Side-chain choices in a minibinder for a Streptomyces lectin domain

The target is a ricin B lectin domain-containing protein from Streptomyces, or possibly one domain of it: MGRAAEPTKRAAVGPFQVRNQGTGRCMGMPAGDDRMRVWNCTSEPYQLWDLIADGRGAYHMVTRRDGRCLAGYAQGPSGWATWLSDCDRSFTNVDQLWYVDPAHSADPARIANLFGRVLEPDRGWGGANESPVVTNDNQGLPHQKWPLIYGP

The starting binder has 65 residues: MDFLELVKDPKERKEFGLAIDDAETKEELEEVLAKLKEKYPEHDVDAIVENMMSGMGDKYDKLYK

The predicted pose of the binder on its target:
């Protein structure tokens, strides 16, 4: 008989959509794409995520498409793209560490890298379907907030 | 000024960033801040790091509140 997922530092939280408050669209990277975007929301695995805690306050964000991790260039300039990379099992790759606040409530989450830049759809796309998801300076805007929608 | 403008060396950024991520107590964070203040005495390291950490949710609350 298996136990429920542990409520410890490493328990997965998911599956959920990472839905953008400002656009209403869902974060994902379908097969064949080379960067993360927001899409009209579906329940397809490329739009479904689990959080795996690093035990130190951050998470890997793991796609149900293929088990890879959300990555960005944490030291990069504002507006830098994000993508999927193989998950670093040591949880020390700063490009895959994300602070999700809140991670455990219905309130829209801010999703920040180690250096304080937050996920948003590229504003130059005007809220369009397929807008790239980039990291940018936090301004507390609705486009920088992501309700985590469980059980779609 | 943000943390990436303060600390220009990519290796040093990762080392301090991971040290901040690894801090679990106010005392551990103060040790990291002390090292940064030694290297950057002309800058408000406390304000720069607090601003960087303000997006870290429960970790920020634990270390600053």

The site consists almost entirely of loops. The target offers nonpolar surface at V94, Y99, L114 and F115, alongside polar and charged residues such as D54, R56, Q75, R110 and R117. The binder meets it with its N-terminal loop and helices 1, 3 and 4.

All structures and binding outcomes here are computed, and none has been measured. Each candidate carries one substitution in the binder and is compared with the parent, the best design so far.

What happens when G55N adds a side chain in helix 3?

Result: Predicted binding is much stronger, and this candidate becomes the parent. Glycine only grazes target Y99, R110 and A112. Asparagine hydrogen-bonds to the target's G116 backbone and to N138, and rests against V118 and N138. These gains appear to outweigh a lost salt bridge between binder D2 and target R117.

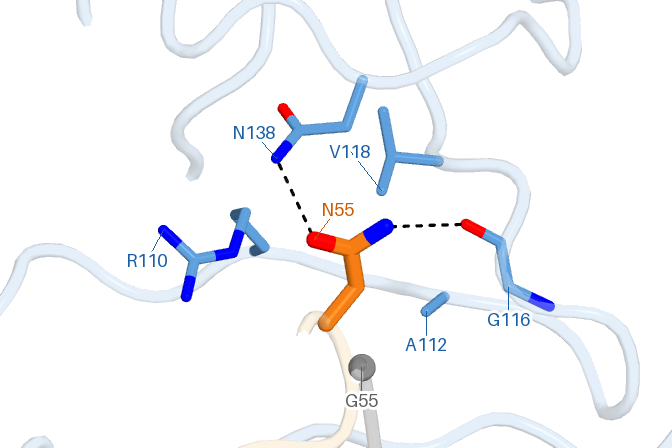
G55N, with the old side chain in gray, the new one in orange, and target R110, A112, G116, V118 and N138 in blue. Each close-up shows one of several predicted models, with close polar atoms joined by dashes; the description keeps to bonds found in a majority of the models.

How does A23M, in the loop after helix 1, fare?

Result: The predicted effect is strongly negative. Neither alanine nor methionine keeps a steady contact with the target, so the contacts do not explain the loss.

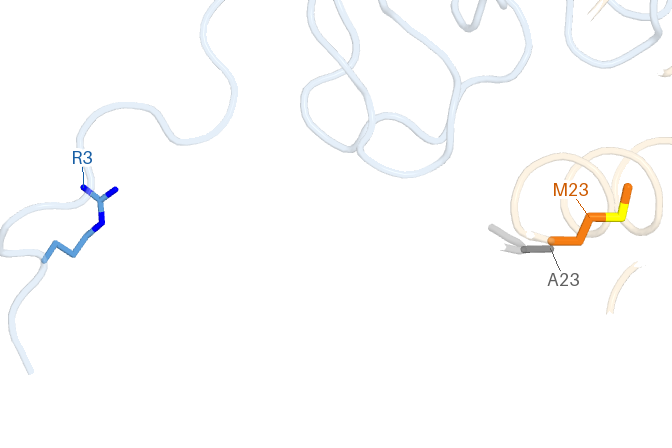
A23M with target R3.

What does N55D, an acid in place of the amide, do?

Result: It is expected to reduce affinity sharply. Asparagine hydrogen-bonds to target G116 and N138, whereas the aspartate candidate cannot be placed reliably on the target. The two side chains are similar in size, so the likely cause is the added charge or the missing hydrogen-bond donor.

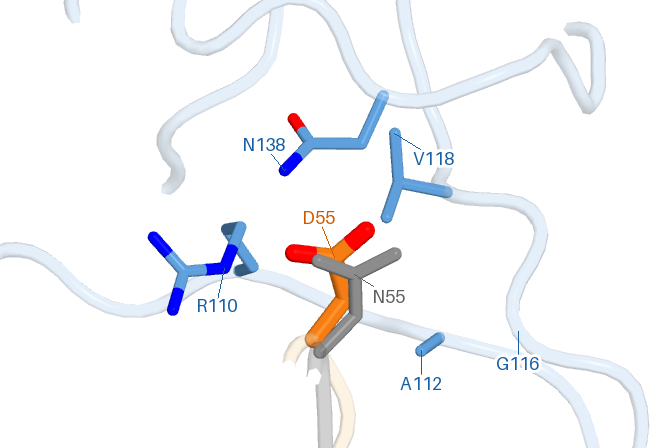
N55D overlaid on the parent's pose, with target G116, V118 and N138.

What follows from reversing a charge in helix 4 with D58K?

Result: The substitution is computed to be highly unfavorable. Aspartate lies near the like-charged target D101, so lysine might seem a natural fit. Yet no dependable binding arrangement emerges, and the parent's contacts do not say why.

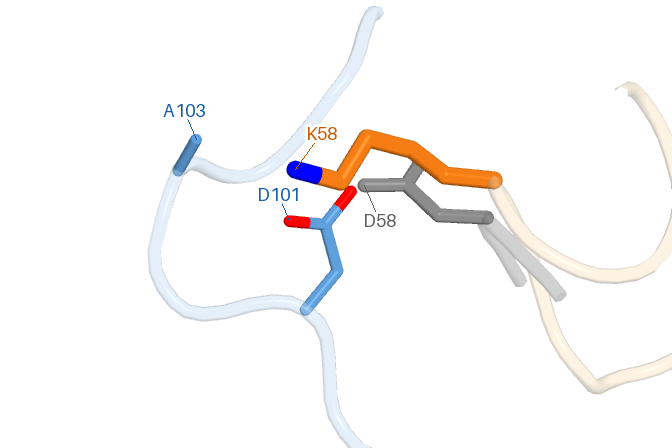
D58K overlaid on the parent's pose, with target D101 and A103.

How does the design respond to M52H in helix 3?

Result: Predicted binding is far weaker. Methionine lies against target F115, while the histidine candidate's placement is uncertain. A flexible, nonpolar chain probably suits that aromatic surface better than a rigid, more polar ring.

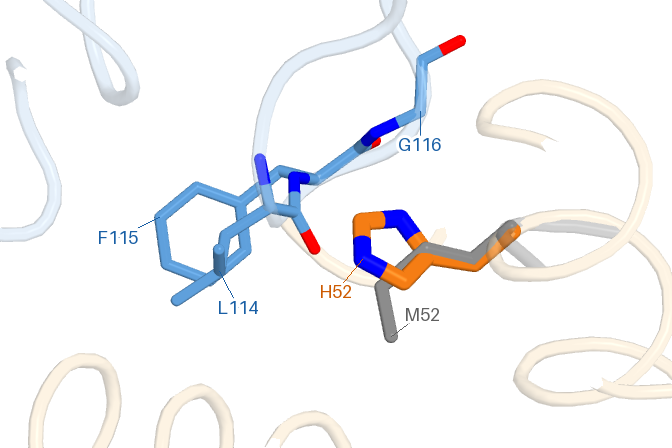
M52H laid onto the parent's pose, with target L114, F115 and G116.

What if D21E lengthens an acid in helix 1?

Result: The predicted effect is negative. Glutamate keeps aspartate's salt bridge to target R56 and hydrogen bond to Y99, and adds packing against R56, but it too sits near the target's negative D54. Binder N55 loses its packing with target V118, as does binder K59 with target Y99, suggesting that the extra length shifts the fit.

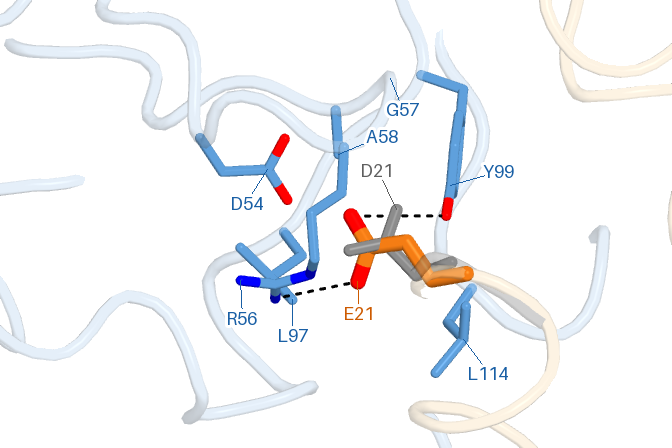
D21E with target D54, R56 and Y99.

What comes of L4M in the N-terminal loop?

Result: This is expected to reduce affinity. Both side chains touch target Q75 and F115, so the contacts offer no clear reason. Leucine's branched shape may simply fit better.

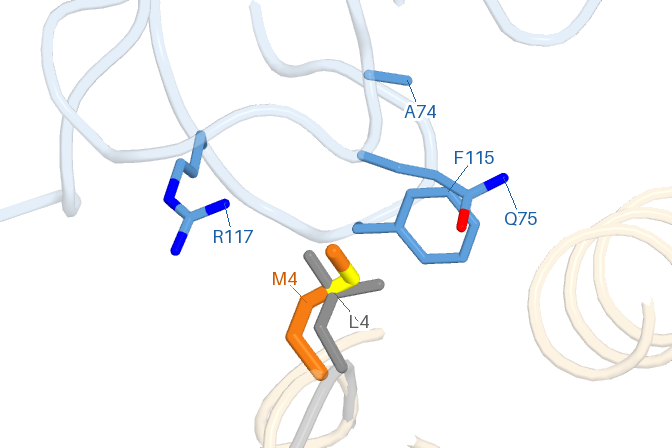
L4M with target Q75 and F115.

What does D22L do at the end of helix 1?

Result: Predicted binding is much weaker. Leucine leans on target R56 as aspartate does, but cannot complement its charge. Elsewhere, binder L4 parts from target Q75, binder K14 parts from target V94, and binder N55 trades its hydrogen bond to target G116 for simple packing. A new contact between binder M52 and target L114 apparently fails to compensate.

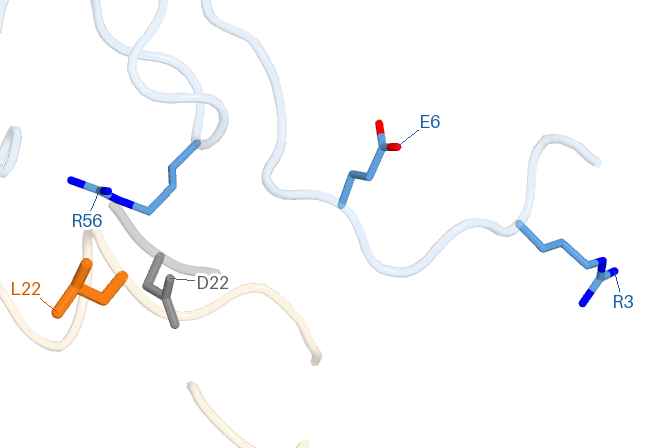
D22L with target R3, E6 and R56.

How does an aromatic ring in the N-terminal loop, L4Y, compare?

Result: It is computed to be very unfavorable. Tyrosine keeps target F115, reaches R117 and hydrogen-bonds to the A74 backbone. However, both it and binder R13 lack the parent's packing against target Q75, which may matter more.

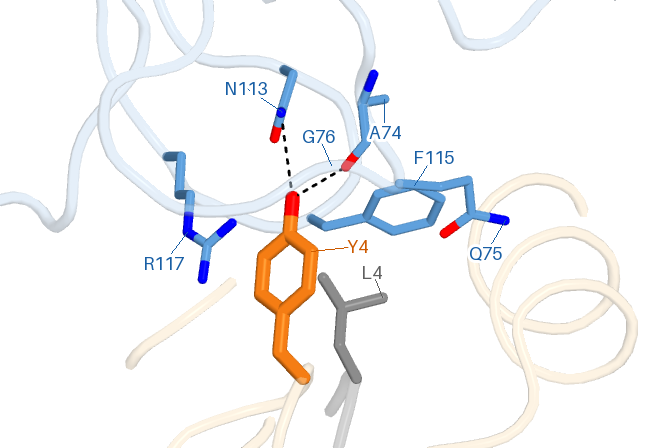
L4Y with target A74, Q75, F115 and R117.

What happens when L18E puts a charge into helix 1?

Result: A large drop in affinity is expected. Leucine covers target T92 and V94, while glutamate leaves the complex without a trustworthy model. Burying a carboxylate against this largely nonpolar patch is probably costly.

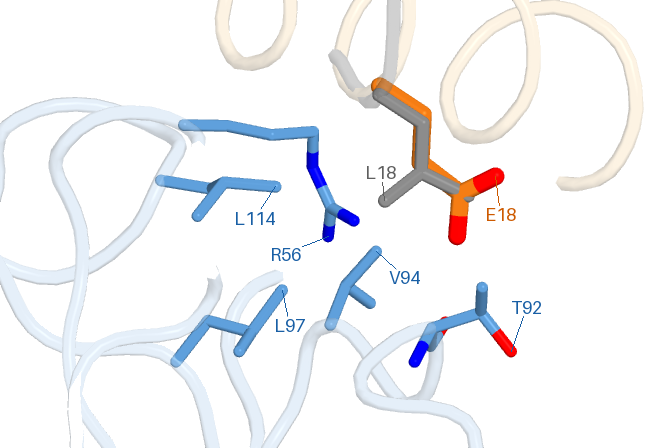
L18E laid onto the parent's pose, with target T92, V94 and L97.

What if D21L removes a charge from helix 1?

Result: It is expected to enhance affinity, and the parent now carries both G55N and D21L. Leucine gives up the salt bridge to target R56 and the hydrogen bond to Y99, and packs against both residues instead. Binder D2 regains its salt bridge to target R117, while binder D22 stops packing against target R56. Unlike either acid, leucine escapes repulsion from target D54, a plausible source of the gain.

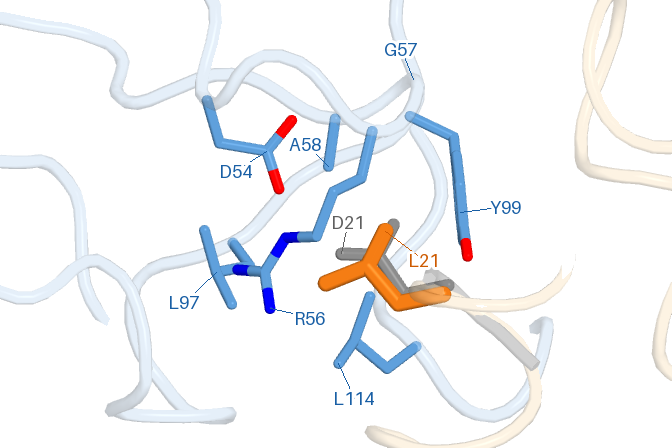
D21L with target D54, R56 and Y99.

How does K59M in helix 4 turn out?

Result: The predicted effect is large and negative. Methionine preserves the contact with target Y99 but cannot donate lysine's hydrogen bond to the target's R56 backbone. Binder R13 also loses its packing with target F115, and binder N55 with target V118.

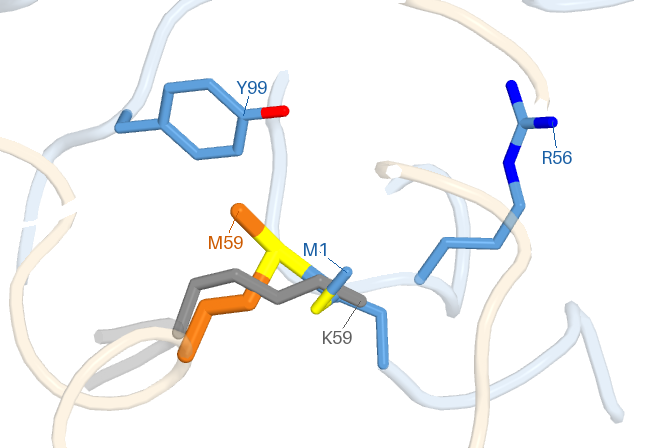
K59M with target R56 and Y99.

What does a positive charge in the N-terminal loop, L4R, bring?

Result: Predicted binding is far weaker. Arginine exchanges leucine's contacts with target Q75 and F115 for a hydrogen bond to the G76 backbone and a place against R117, where like charges probably repel. The salt bridge from binder D2 to target R117 also disappears.

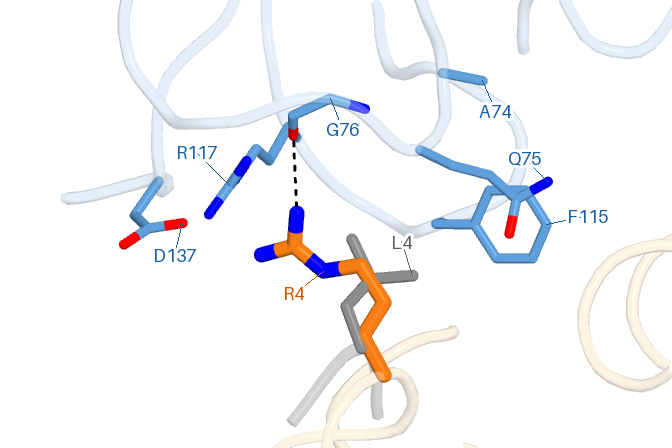
L4R with target Q75, G76, F115 and R117.

What about a branched side chain in helix 4, K59I?

Result: The substitution is computed to be strongly unfavorable. Isoleucine touches target G57 and Y99 but, like methionine, lacks the hydrogen bond to the R56 backbone. Binder R13 again comes away from target F115. Together, the two candidates suggest that lysine's amino group matters.

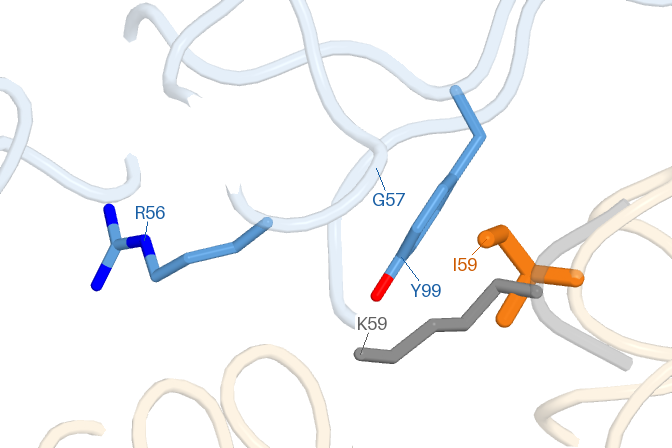
K59I with target R56, G57 and Y99.

How does swapping isomers in helix 1, L18I, play out?

Result: It is expected to reduce affinity greatly. Isoleucine retains target V94 but loses T92. Since both isomers are hydrophobic, the position of the branch seems to count.

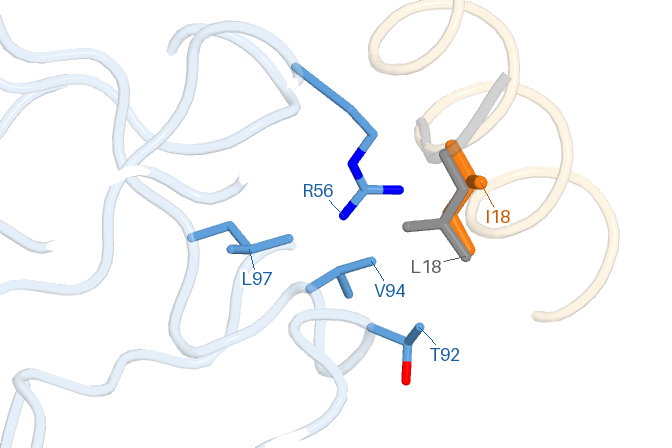
L18I with target T92 and V94.

What does L18Y do at the same position?

Result: The predicted effect is strongly negative. Tyrosine also touches target V94 without T92. Binder L21 loses its packing with target Y99, binder N55 its packing with target V118, and binder K59 its hydrogen bond to target R56. The bulky ring may displace the binder.

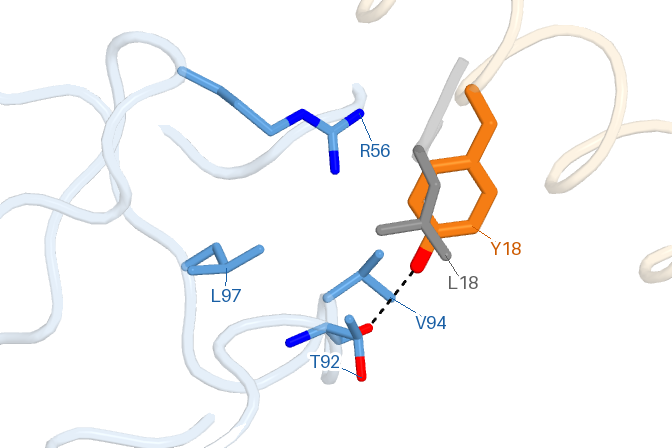
L18Y with target R56, T92 and V94.

What happens when G17L adds a side chain in helix 1?

Result: Predicted binding is much weaker. Glycine just brushes target L114 and F115, and the leucine candidate has no reliable placement. There is probably too little room here for a large side chain.

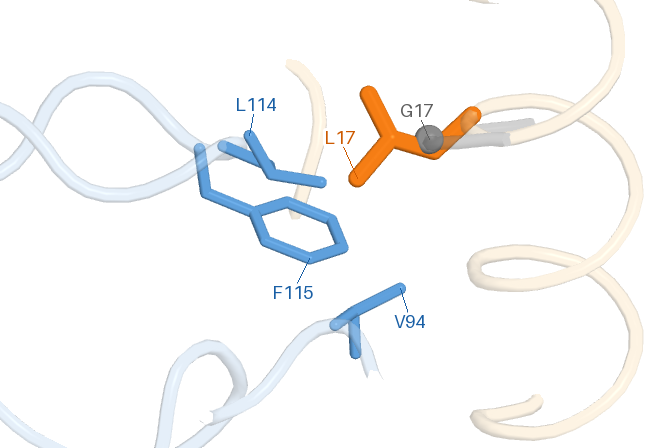
G17L overlaid on the parent's pose, with target V94, L114 and F115.

The best design overall carries G55N and D21L, with a confidently modelled interface and much stronger predicted binding than the start: MDFLELVKDPKERKEFGLAILDAETKEELEEVLAKLKEKYPEHDVDAIVENMMSNMGDKYDKLYK

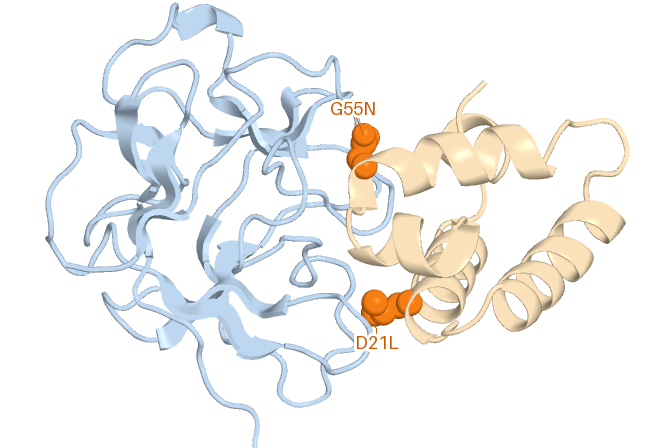
The final complex, with the target in pale blue, the binder in pale orange, and binder L21 and N55 as orange spheres.

Against this target, the predictions favor closely fitted nonpolar side chains supported by specific hydrogen bonds. Leucine is preferred at binder position 4 against target Q75 and F115, at 18 against T92 and V94, and at 21 against R56 and Y99. Methionine at binder position 52 also covers target F115. Binder F3 and M56 add nonpolar contact, though neither is varied here. For hydrogen bonds, the predictions favor asparagine at binder position 55, reaching target G116 and N138, and lysine at 59, reaching the target's R56 backbone.

In the binder, the predictions argue against acids at 18, 21 and 55, bulk at 17, and nonpolar replacements at 22 and 59. Even conservative swaps at 4 and 18 are computed to be unfavorable. The predictions also favor keeping binder A23 and D58, for reasons the contacts do not reveal.